Side-chain changes in a minibinder against a HigB family toxin

The target was a HigB family toxin of a type II toxin-antitoxin system from Terriglobia.

Target sequence: MNLISRRGLTQAAKAQRVDSATVAELDLWYKTTRAAWTNLLDVRQNFGSADQVGHLLVFNIRHNRYRLIAFVAYPKQTLYVKALLTHKEYERKEWMKWA

Starting minibinder sequence: MEYFKTFEEAERVMQRHIDRLSGEEARRARRRAARAYRRLKRFGLSEEQEANVFMFAYFTGDLDEEDIDELARIFRRDR

Computed backbone of the complex, before any changes:
């Protein structure tokens, strides 16, 4: 998958003031997105807890501490990072407007 | 995001989505899409490529010009 963008991922991490362990996990997430995912089942081979809501993929980061929200376009092998949310922010469901 | 073969398909999907938005949200969405469309014209994309880059920009809603330029390169390269 092509990520739009690594800059966007860095900005999302900065917005949450994440620690170095979370930065390392996000770097691993980024590298793993290089896989050719064509559906949610493929995504779940790499990220077993991943979910899809409309156009959005939802990833757990640091177990359930964060949710990484990304748009997905499988035919074009493209991801777009919308936000990194805490568990509390995720439960408010404001992110669902992007679905 | 679904795949679009033609710009007409893309416009129909966009119109259905806009019809569910409030007036101000719909106006903001149309302005973002118009900016994205103007930028795409300079890359010489096929109708199919334009449809998909345009709708990606429409759904994400917050792409800057660097992101749009990168999307256009990616979608052009895949043809």
């Amino acid at each position: 998958m092509n990520l739009i963008s690594r800059r966007g991922l860095t900005q999302a991490a900065k917005a949450q003031r994440v620690d170095s362990a979370t930065v390392a996990e996000l770097d691993l997430w980024y590298k793993t997105t290089r896989a050719a995912w064509t559906n949610l089942l493929d995504v779940r081979q790499n990220f077993g807890s991943a979910d899809q809501v409309g156009h959005l993929l939802v990833f757990n980061i640091r177990h359930n501490r964060y949710r990484l929200i990304a748009f997905v376009a499988y035919p074009k092998q493209t991801l777009y990072v919308k936000a990194l949310l805490t568990h509390k922010e995720y439960e408010r469901k404001e992110w669902m407007k992007w679905a | 995001m679904e795949y679009f073969k033609t710009f007409e398909e893309a416009e129909r999907v966009m119109q259905r989505h806009i019809d569910r938005l409030s007036g101000e949200e719909a106006r903001r969405a149309r302005r973002r899409a118009a900016r994205a469309y103007r930028r795409l014209k300079r890359f010489g994309l096929s109708e199919e490529q334009e449809a998909n880059v345009f709708m990606f920009a429409y759904f994400t809603g917050d792409l800057d010009e660097e992101d749009i330029d990168e999307l256009a390169r990616i979608f052009r390269r895949d043809r």

All structures and effects were computed rather than measured, with each outcome resting on a model's assessment of the interface.

Trial 1 combined M1Y, D64E and L71M in the binder. M1 had touched target A73 and shared a backbone hydrogen bond with target V72, D64 had paired with target R7, and L71 had rested on target I4. The calculation disfavored the variant. It could not be placed reliably on the target, so contacts could not single out a cause.

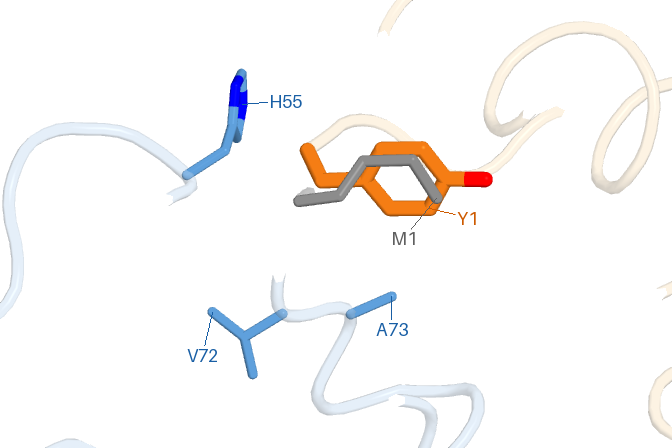
M1Y is shown near target H55, V72 and A73, with the old side chain gray, the new one orange and target residues blue. These views use one predicted model apiece and draw its polar contacts as dashes; the text goes by what most predictions agree on, which may be fewer bonds.

Trial 2 introduced Y3E, F56V and L63A. Loop residues Y3 and L63 had met target P75 and K76, and target Y80, respectively, while F56 in helix 3 had lain against target A73, T78 and Y80. The predicted effect was negative. No dependable arrangement emerged, perhaps because the changes together removed much nonpolar surface.

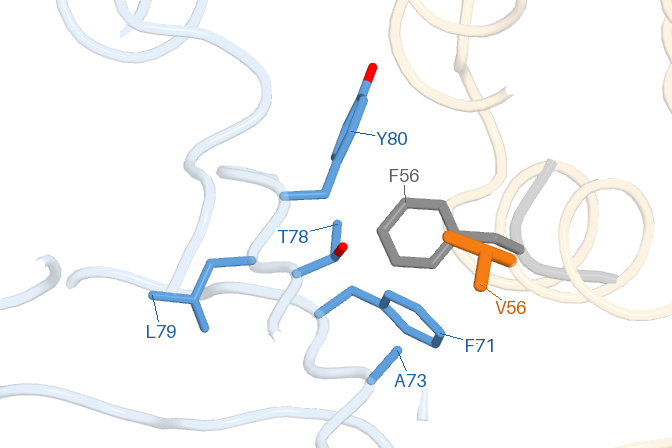
F56V is shown among target F71, A73, T78, L79 and Y80.

Trial 3 made D78S in a loop, where the aspartate had only grazed target K76. The calculation was essentially indifferent, and the starting design remained the baseline. Serine found no lasting partner, and although contacts shifted elsewhere, the position appeared to contribute little.

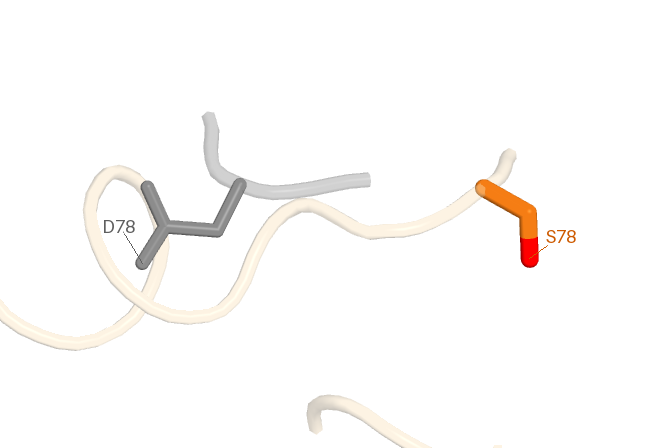
D78S is shown with the old binder laid onto the new pose and no target residue close enough to draw.

Trial 4 joined Y3R, T60I and E70R. Y3 had touched target P75 and K76, and E70 target I4. T60 had contacted target F71 and Y80, with a backbone hydrogen bond to target K82. The changes were predicted to destabilize the complex. The binder's placement became uncertain, possibly because the added arginines faced an already basic site.

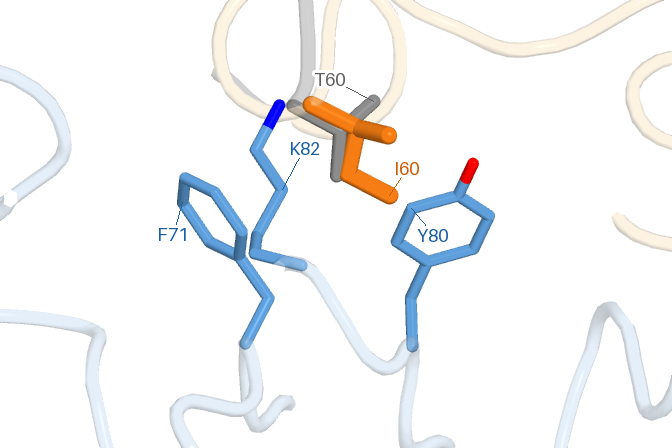
T60I is shown beside target F71, Y80 and K82.

Trial 5 tested D67F in helix 4, replacing an aspartate that lay against target I4 and formed a salt bridge with target R7. The modelled interface deteriorated. No reliable new contacts could be assigned, but a bulky ring may have been a poor substitute for the charge pair.

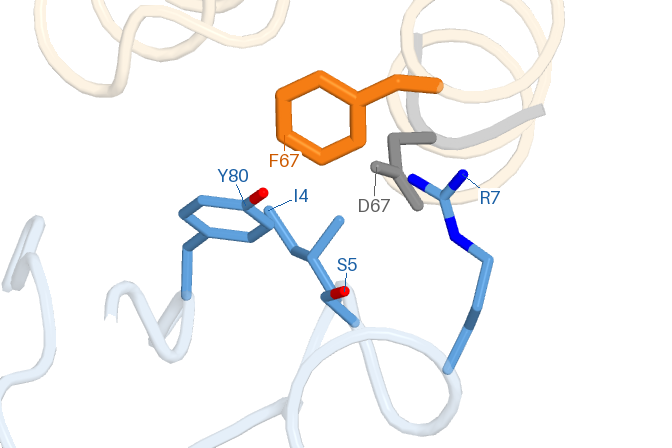
D67F is shown near target I4, S5, R7 and Y80.

Trial 6 brought together E2R, Y3M and V53A. Of the old residues, only Y3 had steady partners, target P75 and K76. The variant was strongly favored by the calculation and became the baseline. M3 kept both partners, while R2 and A53 had no consistent ones. Binder F75 gained target T78, whereas binder N52 and F59 lost target K76 and H55, respectively. These small shifts did not explain so large a gain.

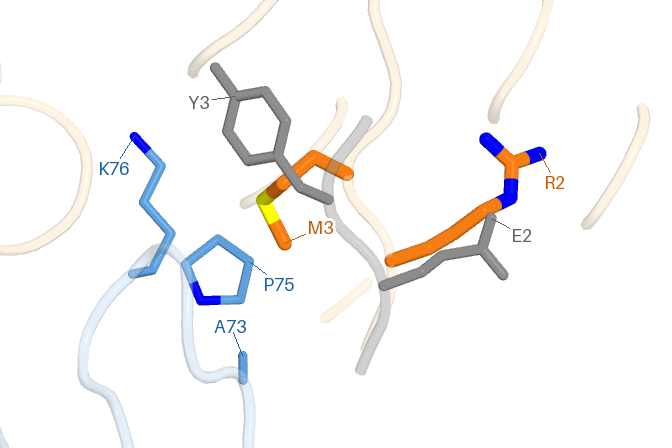
Y3M and E2R are shown with target A73, P75 and K76.

Trial 7 placed L71Q, I74N and F75K in helix 4. L71 had touched target I4, I74 target N2 and I4, and F75 target K76 and T78. The set was predicted to weaken binding greatly. The model found no convincing fit, suggesting that this helix face needed some nonpolar character.

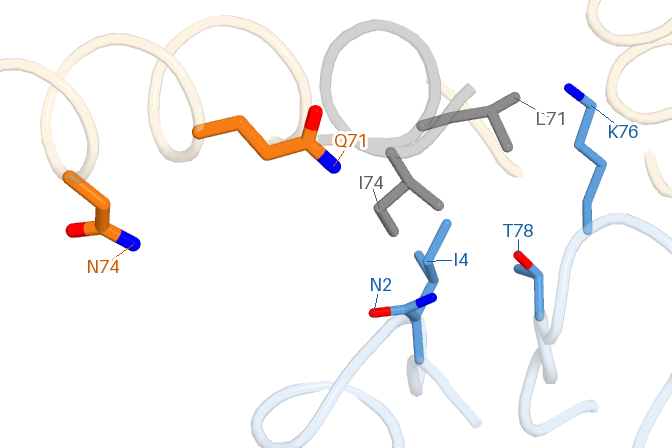
I74N and L71Q are shown near target N2, I4, K76 and T78, with the variant laid onto the earlier design's pose.

Trial 8 made M1F, where methionine had contacted target F71 and A73 and bonded through its backbone to target V72. The predicted effect was negative. Phenylalanine retained the packing but lost the hydrogen bond, perhaps because its rigid ring held the terminus less comfortably against the target strand.

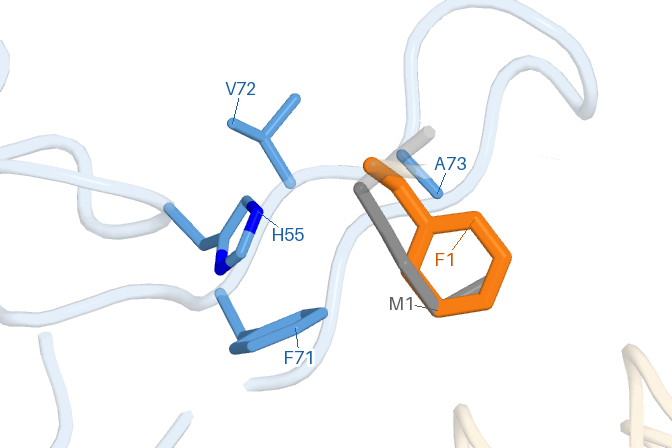
M1F is shown beside target H55, F71, V72 and A73.

Trial 9 tested F59M in helix 3, where the ring had leaned on target F71. The modelled interface improved, and the change entered the baseline. Methionine reached both H55 and F71 of the target, although binder M1 lost its hydrogen bond to target V72. A flexible, unbranched chain may have fitted the two rings more easily.

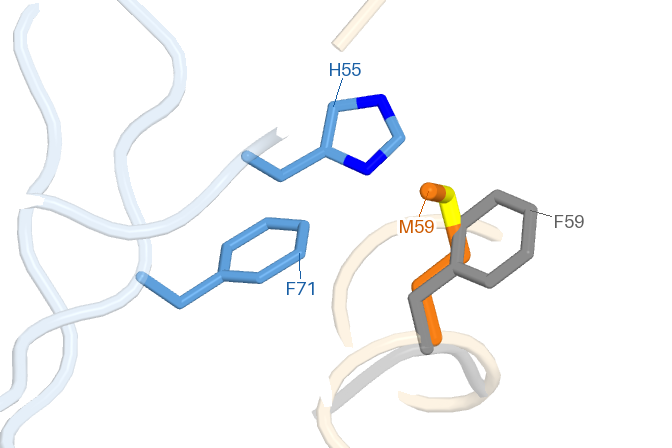
F59M is shown with target H55 and F71.

Trial 10 applied M3Y, returning tyrosine to a site where methionine had touched target P75 and K76. This was predicted to stabilize the complex and was carried forward. Y3 contacted only target P75, while binder M1 regained its backbone bond and binder E66 settled against target R7. Aromatic rings often stack well on proline, which may have steadied the terminus. By inference, the gain in trial 6 probably owed more to E2R, V53A or both than to Y3M.

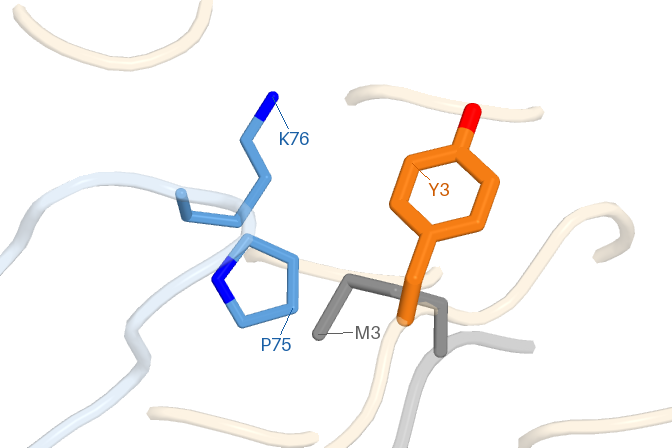
M3Y is shown next to target P75 and K76.

Trial 11 combined N52D, M59L and D62Y. N52 had touched target K76, and M59 target H55 and F71. Loop residue D62 had packed against and hydrogen-bonded to target Y80 while pairing with target K82. The modelled interface deteriorated sharply. No trustworthy placement remained, and the lost salt bridge was only one possible cause.

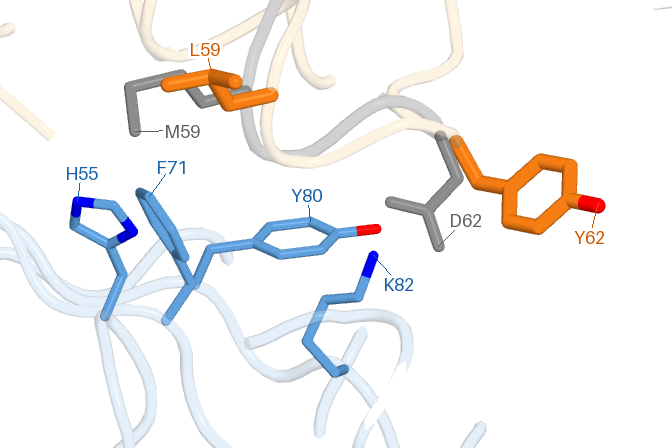
D62Y and M59L are shown with target H55, F71, Y80 and K82.

Trial 12 introduced T60D, D62I and E66W. T60 and D62 had both engaged target Y80 and K82, with T60 also meeting target F71, and E66 had formed a salt bridge with target R7. The calculation strongly disfavored the combination. Its geometry was unresolved, plausibly because it removed charge pairs and put a carboxylate against aromatic rings.

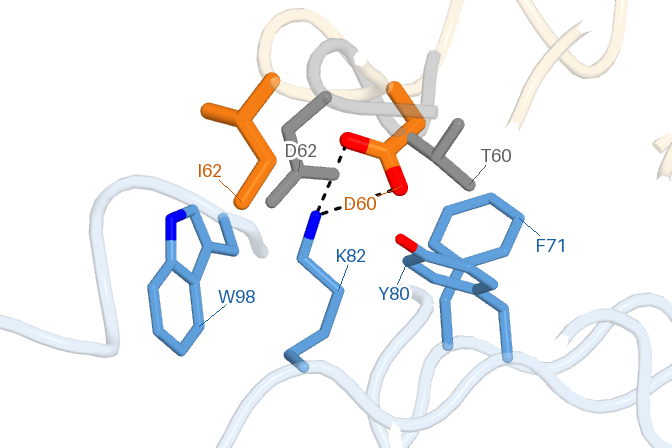
T60D and D62I are shown near target F71, Y80, K82 and W98.

Trial 13 made F56Y, adding a hydroxyl to a ring surrounded by target F71, A73, T78 and Y80. The change was predicted to destabilize the complex severely. The binder no longer had a well-defined position. The site may have offered neither room nor a suitably placed hydrogen-bond partner for the hydroxyl.

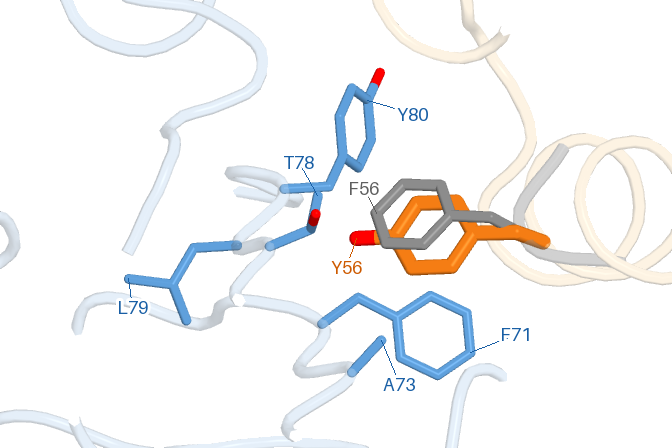
F56Y is shown among target F71, A73, T78, L79 and Y80.

Trial 14 tested L71R at the leucine resting on target I4. The predicted effect was strongly negative. New contacts could not be read with confidence, but burying a long, charged side chain against isoleucine was probably costly.

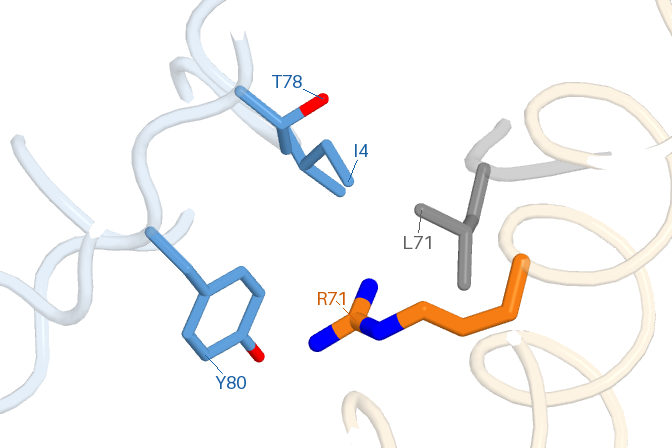
L71R is shown near target I4, T78 and Y80.

Trial 15 made T60M, replacing the threonine that met target F71, Y80 and K82. It was predicted to weaken binding substantially. Methionine kept the local packing and backbone hydrogen bond, yet binder M1 lost target V72 and A73, and binder Y3 lost target P75. The longer side chain may have tilted the binder and loosened its N-terminus.

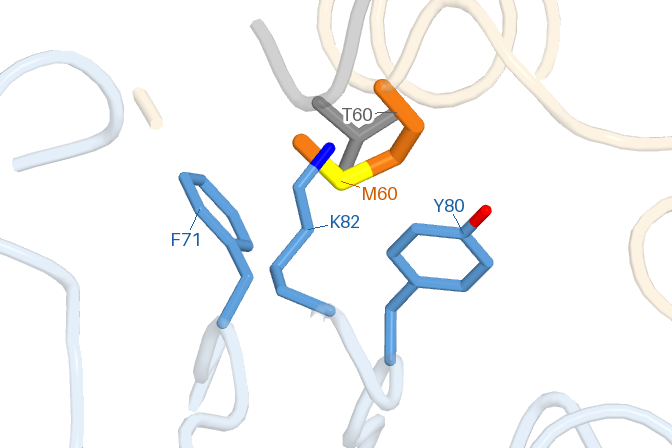
T60M is shown beside target F71, Y80 and K82.

Trial 16 joined R2A, D64N and F75I. R2 had just brushed target P75, D64 had paired with target R7, and F75 had covered target K76 and T78. The predicted effect was about neutral, and the baseline was kept. A2 stayed marginal, N64 touched target R7 without a salt bridge, and I75 retained only target K76. New packing by binder F56 and L63, notably on target I4, may have offset these losses and others at binder D62, E66 and D67.

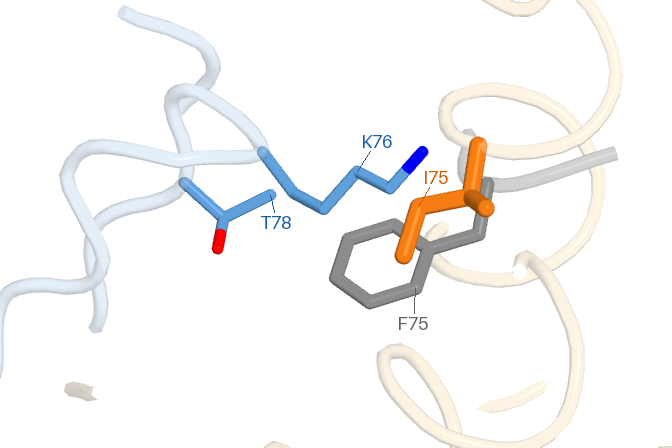
F75I is shown with target K76 and T78.

The best design overall was that of trial 10, carrying E2R, V53A and F59M. The calculation favored it greatly over the start and modelled its interface with confidence.

Final minibinder sequence: MRYFKTFEEAERVMQRHIDRLSGEEARRARRRAARAYRRLKRFGLSEEQEANAFMFAYMTGDLDEEDIDELARIFRRDR

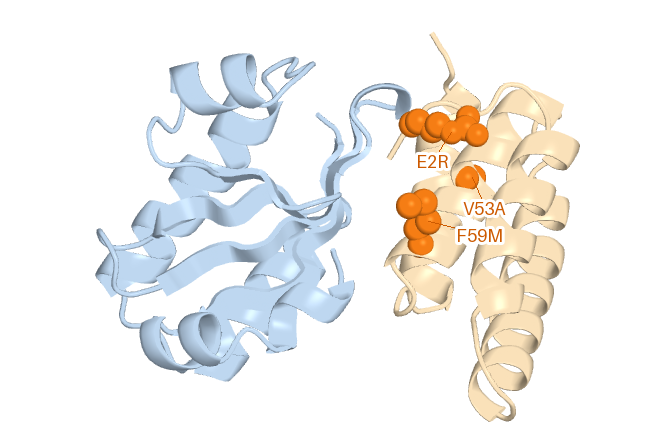
The whole final complex is shown with the target pale blue, the binder pale orange and side chains that differ from the start as orange spheres.

Against this target, the predictions favored closely fitted packing on the strands bearing F71, A73, T78 and Y80. In the binder, that meant phenylalanine at 56, flexible methionine at 59 and compact threonine at 60, supported by M1 along the target backbone and Y3 on target P75. They also favored a nonpolar helix 4 face, especially L71, over target I4, and acidic residues facing target R7 and K82. Among those acids, D67 had the clearest support, since D62 and E66 were changed only in groups.

Binder positions 2, 64, 75 and 78 tolerated some substitution. The changes to avoid, according to the calculations, were an aromatic ring at 1 or 67, a hydroxyl on the ring at 56, added bulk at 60 and a positive charge at 71.